The target is a spore coat protein from Paenibacillus.

Target sequence: MNNHQMQPLSVKELEYISDSISNEDMQIKLCSAAAISSQTPAIQQACMQYVRIHEQHLQRLADSIRQHEALAPSHMQ

Starting antibody Fv, numbered sequentially along each chain: VH: QVQLQQPGAELVKPGASVKLSCKASGYTFTDHRMHWVKQRPGRGLEWIGRIFPGDGVTKYNEKFKSKATLTVDKPSSTAYMQLSSLTSEDSAVYYCARDNVYLLISFAYWGQGTTLTVSS VL: QAVVTQESALTTSPGETVTLTCRSSTGAVTRFMLRNWVQEKPDHLFTGLIGGFSSRAPGVPARFSGSLIGDKAALTITGAQTEDEAIYFCALKIGLVSVFGGGTKLTVL

Backbone model:
């Protein structure tokens, strides 16, 4: 079955995604700070790779919320 | 029209508990989360926590975890916050605020607040 | 614990554009952070203005907009009106909690 119409996310699903975004954003900030303060090039490189990968993941999560925000039922507003 | 009705004032003694109410109307009570916010003069606003009336699940600011308990009564469309072991630091205006989760607006509609005075 | 910082007071005039800012002690306010702006008028009259990634609440005048400016969240009032005189609070979702700023008193003279 090919469903071209996405269903609105439930309150629980939206909360889970928004919490995941907020937590990962905090982890990125912590790792960025560690990279800036480290004198070990391997740690700096690992933290920068972590930041790049997880910023892409954050973008996909945020896009998912925006996509489903547009689908919200009018009675839920 | 969304309305959140709170009593205007409560006067309680230190060491007691109080249960503050927030009666909702104008929407399906179980479809949106209810937040609670503390306001003290000169201290701004503090988020206490929220409850989803649909399943009763709560989340709390860690600062308030041992102070506040959030509950709902679905038949009366009323949210409650119990505050325990009251001290003068608990004297404040307390608001309930409904979100709009689909627009990710956490504090869309507000009650008028209950002024809690903790005094001997 | 996280601290959210706002200007304590700003003054503007009717018709002017004014921008309020909101900074987090945990780092930059990024496009991924959920941001809320709330208006308080006398007496304890609170209205949600902006939420999410800068979505305007239904019924809020179009002169109110949310944005990011550098590493801060911003609320811009384009063409301020005398009834916009109020206290404006920012709330940022940091981890699992919402943290309010101290509020900005906006005077419109």
């Amino acid at each position: 079955m090919n469903n071209h119409q996405m269903q609105p996310l439930s309150v629980k699903e939206l909360e889970y995604i928004s919490d995941s975004i907020s937590n990962e954003d905090m982890q990125i900030k912590l790792c960025s700070a560690a990279a800036i303060s480290s004198q070990t090039p391997a740690i700096q490189q690992a933290c920068m790779q972590y930041v790049r990968i997880h910023e892409q993941h954050l973008q996909r999560l945020a896009d998912s919320i925006r996509q489903h925000e547009a689908l919200a039922p009018s009675h839920m507003q | 029209q969304v309305q959140l009705q709170q009593p205007g004032a409560e006067l309680v003694k230190p060491g007691a508990s109080v249960k503050l109410s927030c009666k909702a109307s104008g929407y399906t009570f179980t479809d949106h989360r209810m937040h609670w916010v503390k306001q003290r003069p000169g201290r701004g606003l503090e988020w206490i926590g929220r409850i989803f009336p649909g399943d009763g699940v709560t989340k709390y600011n860690e600062k308030f975890k041992s102070k506040a308990t959030l509950t709902v009564d679905k038949p009366s469309s009323t949210a409650y916050m119990q505050l325990s072991s009251l001290t003068s630091e608990d004297s404040a205006v307390y608001y309930c605020a409904r979100d709009n989760v689909y627009l990710l607006i956490s504090f869309a509609y507000w009650g008028q607040g209950t002024t809690l005075t903790v005094s001997s | 614990q996280a601290v959210v910082t706002q200007e304590s007071a700003l003054t503007t005039s009717p018709g002017e554009t004014v921008t309020l800012t909101c900074r987090s002690s945990t780092g930059a306010v990024t496009r991924f952070m959920l941001r809320n702006w709330v208006q308080e008028k006398p007496d304890h009259l609170f209205t949600g203005l902006i939420g999410g990634f800068s979505s305007r609440a239904p019924g809020v005048p179009a002169r109110f907009s949310g944005s990011l400016i550098g590493d801060k969240a911003a609320l811009t009032i384009t063409g301020a009106q005398t009834e916009d005189e109020a206290i404006y609070f920012c709330a940022l979702k940091i981890g699992l909690v919402s943290v309010f700023g101290g509020g900005t008193k906006l005077t419109v003279l």

Nothing here was measured: the structures and outcomes all came from structure prediction.

The first trial swapped heavy leucine 103 to tryptophan and light glycine 95 to asparagine, and predicted binding was weaker. Heavy Leu103 had rested against target Glu69, while light Gly95 grazed target Ser22 and Met26. The variant could not be placed with confidence, so contacts offered no explanation. The starting design remained the reference.

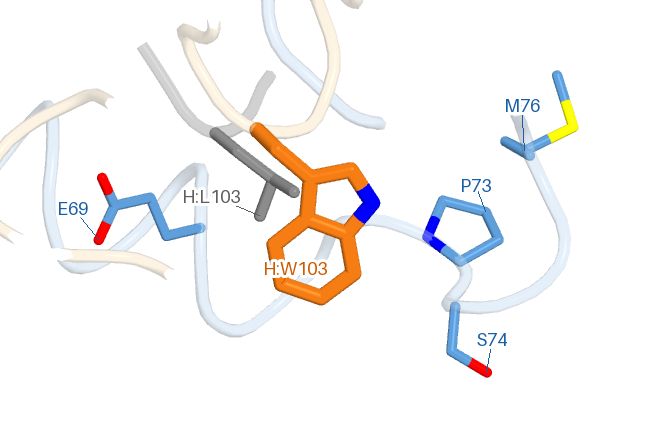
Heavy leucine 103 to tryptophan near target Glu69 and Met76, with the old side chain gray, the new one orange and target residues blue. Only one of the repeated predictions is pictured each time, with dashes for its possible hydrogen bonds; the text follows the consensus of the predictions, so the two can differ.

Swapping heavy arginine 98 to isoleucine and light leucine 34 to tyrosine gave stronger predicted binding. In CDR-L1, Tyr34 turned a glancing contact with target Ser18 into a hydrogen bond and packed against Ser18 and Ile21, as its ring and hydroxyl allow. In CDR-H3, position 98 lost its hydrogen bond to the target's Gln77 backbone, while heavy Val2 and Tyr27 settled against target Met76. Either swap could have helped, and the pair became the reference.

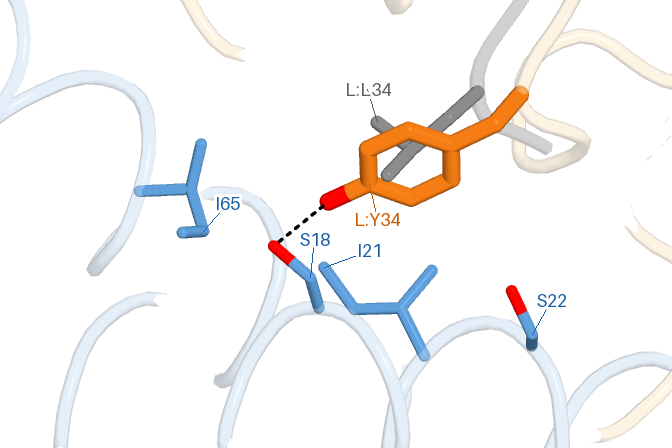
Light leucine 34 to tyrosine, with target Ser18, Ile21 and Ser22.

With heavy isoleucine 98 to tyrosine and heavy tyrosine 109 to leucine, predicted binding weakened. Both old residues had touched target Met76, and neither replacement held a steady contact. Heavy His32 also lost Met76, suggesting that the nonpolar cradle around the methionine had loosened. Neither swap was kept.

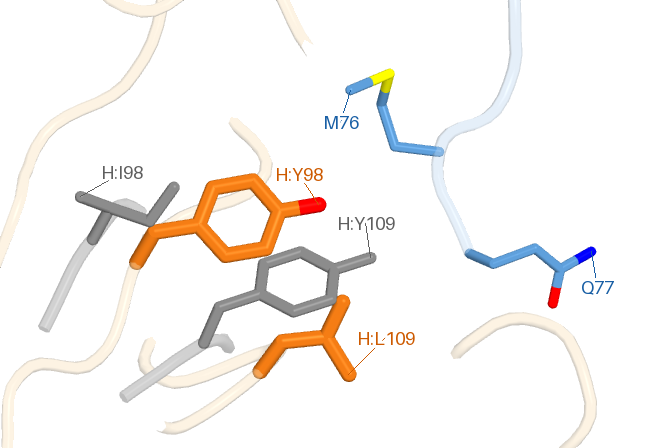
Heavy tyrosine 109 to leucine and isoleucine 98 to tyrosine, with target Met76 and Gln77.

The next trial, heavy arginine 33 to asparagine with light phenylalanine 32 to serine, was predicted to bind more weakly and was dropped. Heavy Arg33 had formed salt bridges with target Glu15 and Asp19; the shorter, neutral asparagine only hydrogen-bonded to Glu15. Light Ser32 still met target Leu58 but lost the ring's contact with Ala62. Lost charge pairing and thinner packing were both plausible causes.

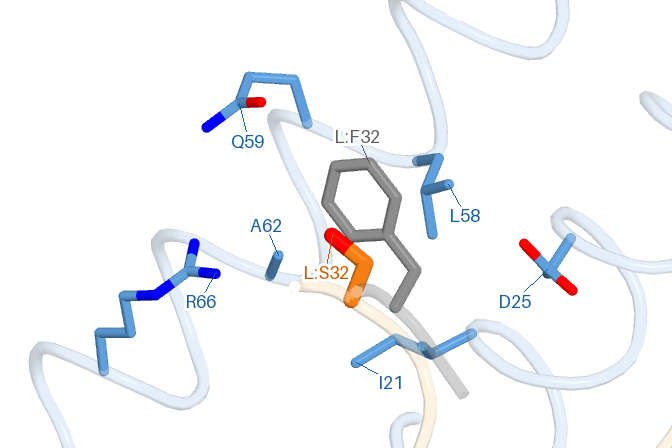
Light phenylalanine 32 to serine, with target Leu58, Gln59 and Ala62.

Heavy aspartate 55 to glutamate and heavy asparagine 100 to serine led to weaker predicted binding, leaving the reference unchanged. Heavy Glu55 preserved the CDR-H2 salt bridge to target Lys12 and added packing. Heavy Ser100, however, only brushed target Met76, where asparagine had packed, and light Tyr34 lost its hydrogen bond to target Ser18. Those losses may have outweighed the gains.

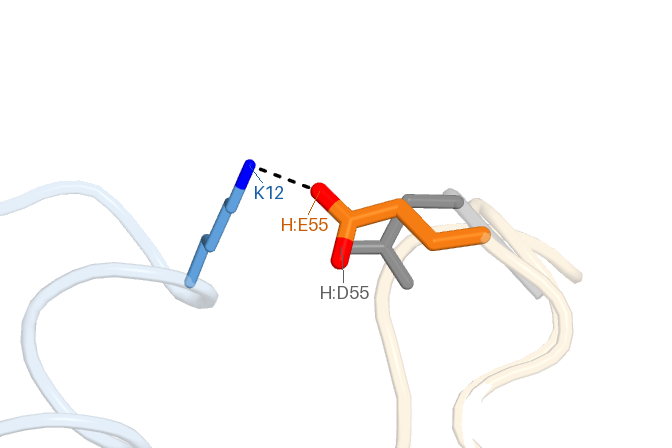
Heavy aspartate 55 to glutamate, with target Lys12.

When light methionine 33 went to glutamine and light tyrosine 34 back to leucine, predicted binding grew stronger. The methionine had only skimmed target Asp25 and Lys29, whereas glutamine's amide hydrogen-bonded to Lys29. Light Leu34 still packed on target Ser18 but gave up the hydrogen bond and the Ile21 contact. A polar partner for the lysine may have compensated, though no trial isolated it. This became the reference.

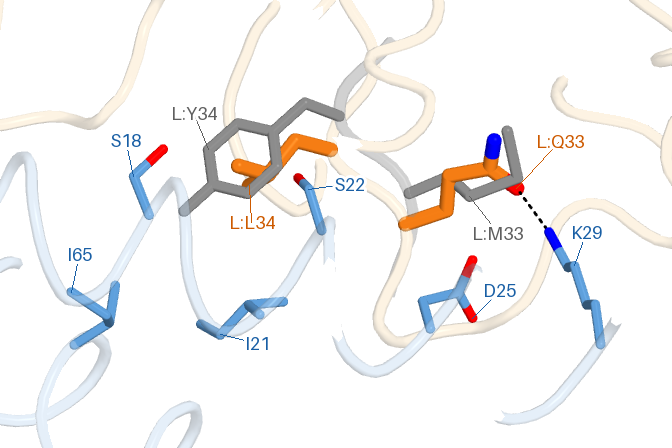
Light tyrosine 34 to leucine and methionine 33 to glutamine, with target Ser18, Ile21 and Lys29.

Swapping heavy asparagine 100 to histidine and light lysine 93 to arginine left predicted binding about the same. Histidine lay against target Met76 as asparagine had. In CDR-L3, arginine retained the salt bridge to target Asp19 and the packing on Ser22, but not the hydrogen bond to Ser18. These largely equivalent replacements were not kept.

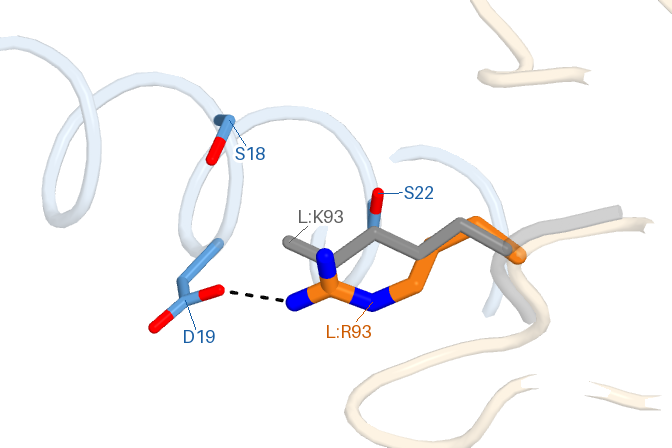
Light lysine 93 to arginine, with target Ser18, Asp19 and Ser22.

Heavy threonine 28 to valine with heavy valine 101 to isoleucine made little difference to predicted binding. Heavy Ile101 covered the same target residues as valine: Val11, Leu14 and Glu15. Heavy Val28 turned a faint contact with target Gln77 into packing and a backbone hydrogen bond, perhaps worth little at a flexible chain end. The reference stood.

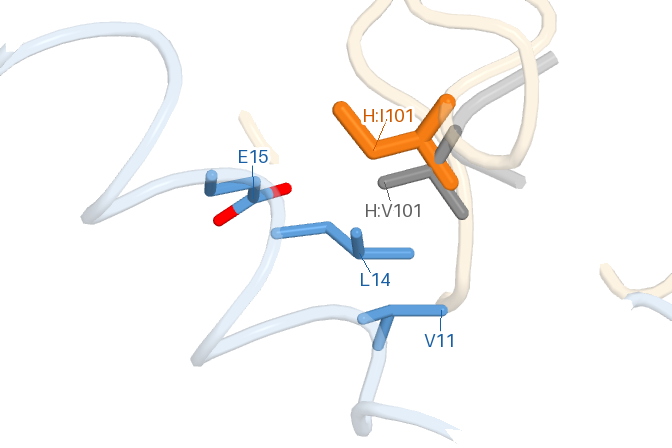
Heavy valine 101 to isoleucine, with target Val11, Leu14 and Glu15.

Light leucine 34 to tyrosine was tried again, now with light isoleucine 94 to tyrosine, and predicted binding was stronger. Light Tyr34 regained the hydrogen bond to target Ser18 and spread across Ile21 and Ser22. Light Tyr94, like the isoleucine, hardly met the target, although the neighboring Gly95 backbone gained a hydrogen bond to target Ser22. The contacts pointed toward Tyr34 without excluding an effect of Tyr94 on loop shape. Both entered the reference.

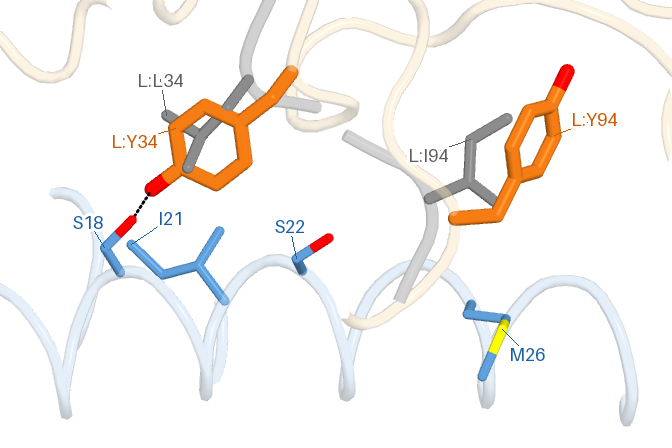
Light leucine 34 to tyrosine and isoleucine 94 to tyrosine, with target Ser18, Ile21, Ser22 and Met26.

After heavy isoleucine 98 to arginine and light lysine 93 to arginine, predicted binding was essentially unchanged. Light Arg93 reproduced the lysine's contacts with target Asp19 and Ser22. Heavy Arg98 exchanged packing on target Met76 for a faint touch on Gln77, and heavy Val2 and His32 lost Met76 too. That cast doubt on any need for isoleucine, but the reference stayed.

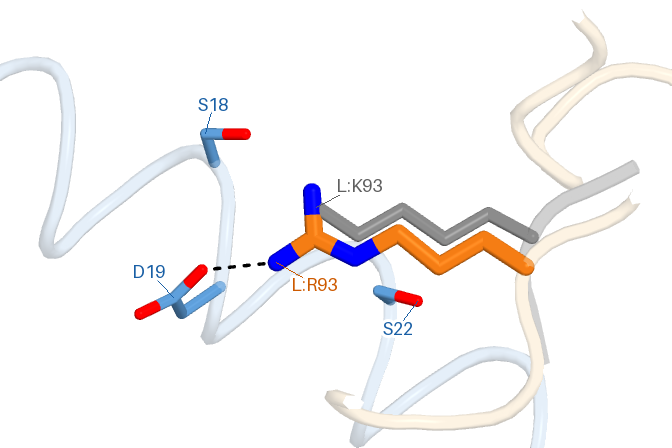
Light lysine 93 to arginine, with target Ser18, Asp19 and Ser22.

Heavy aspartate 99 to arginine, together with light lysine 93 to glutamine, strengthened predicted binding. Heavy Asp99 had sat close to target Glu15, negative against negative. Arginine replaced that with a salt bridge and packing, and also hydrogen-bonded to target Ser18. Light Gln93 gave up the salt bridge to target Asp19 and only grazed Ser22. Turning repulsion into attraction was the likelier source of the gain, and both swaps were carried forward.

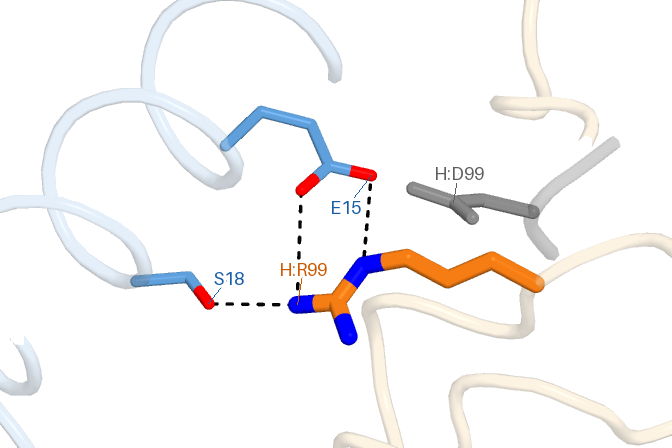
Heavy aspartate 99 to arginine, with target Glu15 and Ser18.

Combining heavy isoleucine 98 to arginine with heavy asparagine 100 to histidine kept predicted binding level. Arginine traded packing on target Met76 for a hydrogen bond to the Gln77 backbone. Histidine bonded to the Met76 backbone and packed on Gln77, where asparagine by now had no steady contact. The target's tail seemed to accept several arrangements about equally, and the reference was retained.

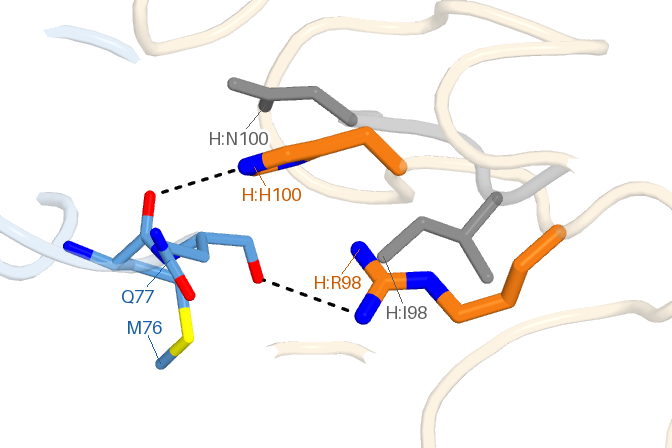
Heavy asparagine 100 to histidine and isoleucine 98 to arginine, with target Met76 and Gln77.

For light phenylalanine 53 to threonine and light glutamine 93 to arginine, predicted binding hardly moved. Threonine lost the ring's marginal contacts with target Ile21 and Ala62. Light Arg93 gained a salt bridge to target Asp19 and a hydrogen bond to Ser22, but heavy Arg50 lost Asp19 and light Tyr34 lost its hydrogen bonding to target Ser18. The new arginine may simply have displaced existing partners. Neither swap was adopted.

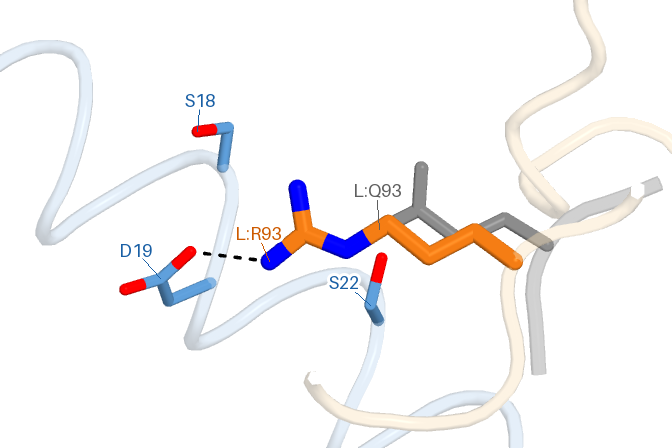
Light glutamine 93 to arginine, with target Ser18, Asp19 and Ser22.

Heavy leucine 103 to histidine and light serine 55 to glutamine produced no clear change in predicted binding. Histidine kept the packing on target Glu69 and added a hydrogen bond, while light Gln55 just reached that glutamate, which serine no longer held. Bonds to an exposed carboxylate compete with water, which might explain the lack of benefit. The reference held.

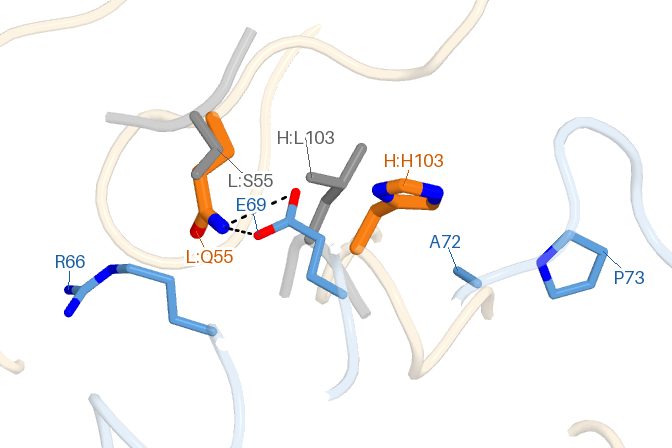
Heavy leucine 103 to histidine and light serine 55 to glutamine, with target Glu69 and Ala72.

Swapping heavy arginine 33 to serine and light tyrosine 34 to valine made predicted binding far weaker. Heavy Ser33 hydrogen-bonded to target Glu15, but the salt bridges to Glu15 and Asp19 were gone. Light Val34 lost the tyrosine's hold on target Ser18 and Ile21 and scarcely reached Ser22. Both sides of this helix's binding site were probably undermined at once, and the pair was discarded.

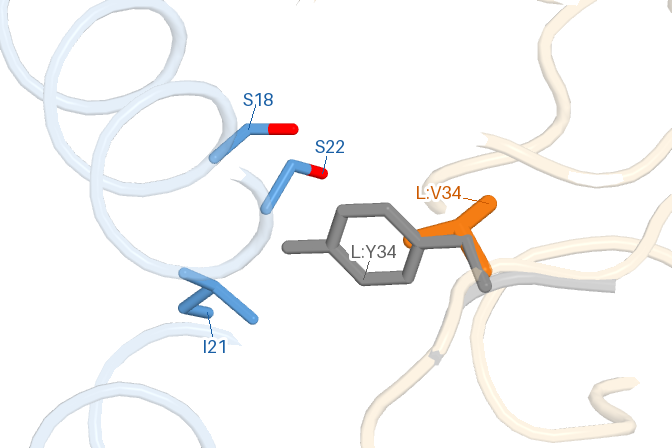
Light tyrosine 34 to valine, with target Ser18, Ile21 and Ser22.

With light threonine 30 to isoleucine and light phenylalanine 32 to aspartate, the design was predicted to bind more weakly. Lacking a hydroxyl, isoleucine lost the hydrogen bonds to target Asp25 and Lys29. Aspartate still met target Leu58 and Ala62 and gained a salt bridge to Arg66, but lost Gln59. Placing a charge on that largely nonpolar patch may have been costly, and light Arg31 also came close to the like-charged target Arg66. The reference stayed.

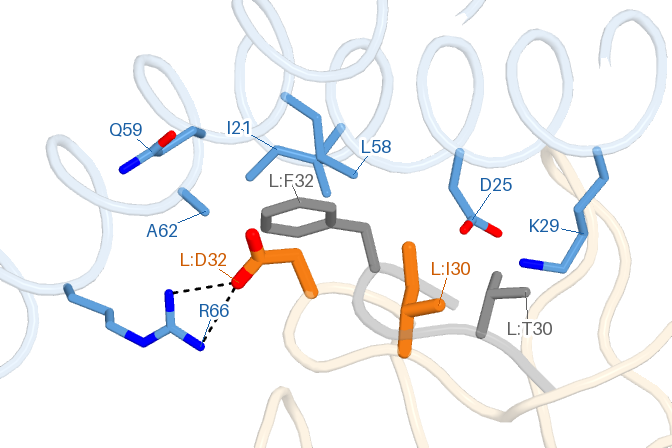
Light phenylalanine 32 to aspartate and threonine 30 to isoleucine, with target Asp25, Lys29, Leu58, Ala62 and Arg66.

Heavy phenylalanine 52 to isoleucine with light glycine 95 to asparagine weakened predicted binding and was not kept. Light Asn95 retained the backbone hydrogen bond to target Ser22, bonded to Asn23 and packed on Met26. Heavy Ile52 lost the ring's packing on target Val11, and salt bridges from heavy Arg50 and Asp55 to target Asp19 and Lys12 disappeared. The CDR-H2 losses offered one explanation, but both trials containing light Asn95 fared worse, so it remained suspect too.

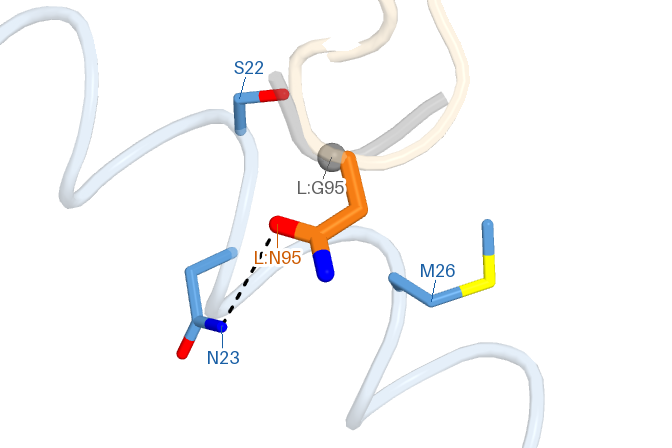
Light glycine 95 to asparagine, with target Ser22, Asn23 and Met26.

The best design was the reference from the eleventh trial, carrying heavy Ile98 and Arg99 and light Gln33, Tyr34, Gln93 and Tyr94. Its predicted binding was far stronger than the starting design's, with moderate confidence in the modelled interface.

Final sequence: VH: QVQLQQPGAELVKPGASVKLSCKASGYTFTDHRMHWVKQRPGRGLEWIGRIFPGDGVTKYNEKFKSKATLTVDKPSSTAYMQLSSLTSEDSAVYYCAIRNVYLLISFAYWGQGTTLTVSS VL: QAVVTQESALTTSPGETVTLTCRSSTGAVTRFQYRNWVQEKPDHLFTGLIGGFSSRAPGVPARFSGSLIGDKAALTITGAQTEDEAIYFCALQYGLVSVFGGGTKLTVL

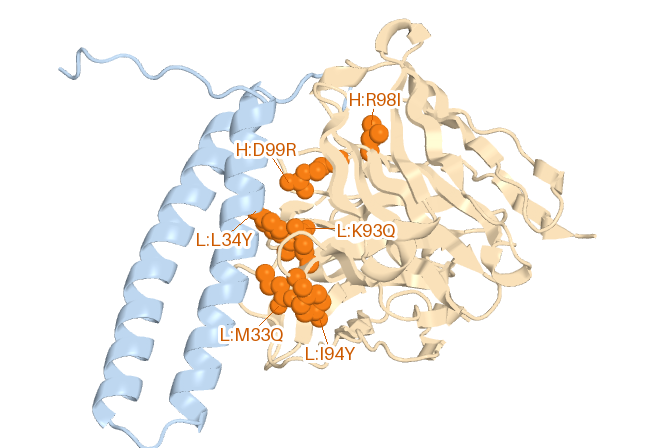
The final complex, with the target pale blue, the binder pale orange and side chains that differ from the start as orange spheres.

Because swaps came in pairs, the preferences at single positions are inferences. The predictions favor positive charge facing target Glu15 and Asp19, from heavy Arg33, Arg50 and Arg99, and an acid facing target Lys12, from heavy Asp55. They favor tyrosine at light 34 across target Ser18, Ile21 and Ser22, and hydrogen-bonding side chains at light 30 and 33 near target Asp25 and Lys29. Aromatic rings suit heavy 52 against target Val11, light 32 against target Leu58 and Ala62, and heavy 109 against target Met76. Extra hydrogen bonds to target Glu69 or the tail brought no clear predicted gain, nor did another arginine at Asp19. The predictions argue against an acid beside target Glu15, short neutral residues at heavy 33, and giving up those rings for smaller side chains.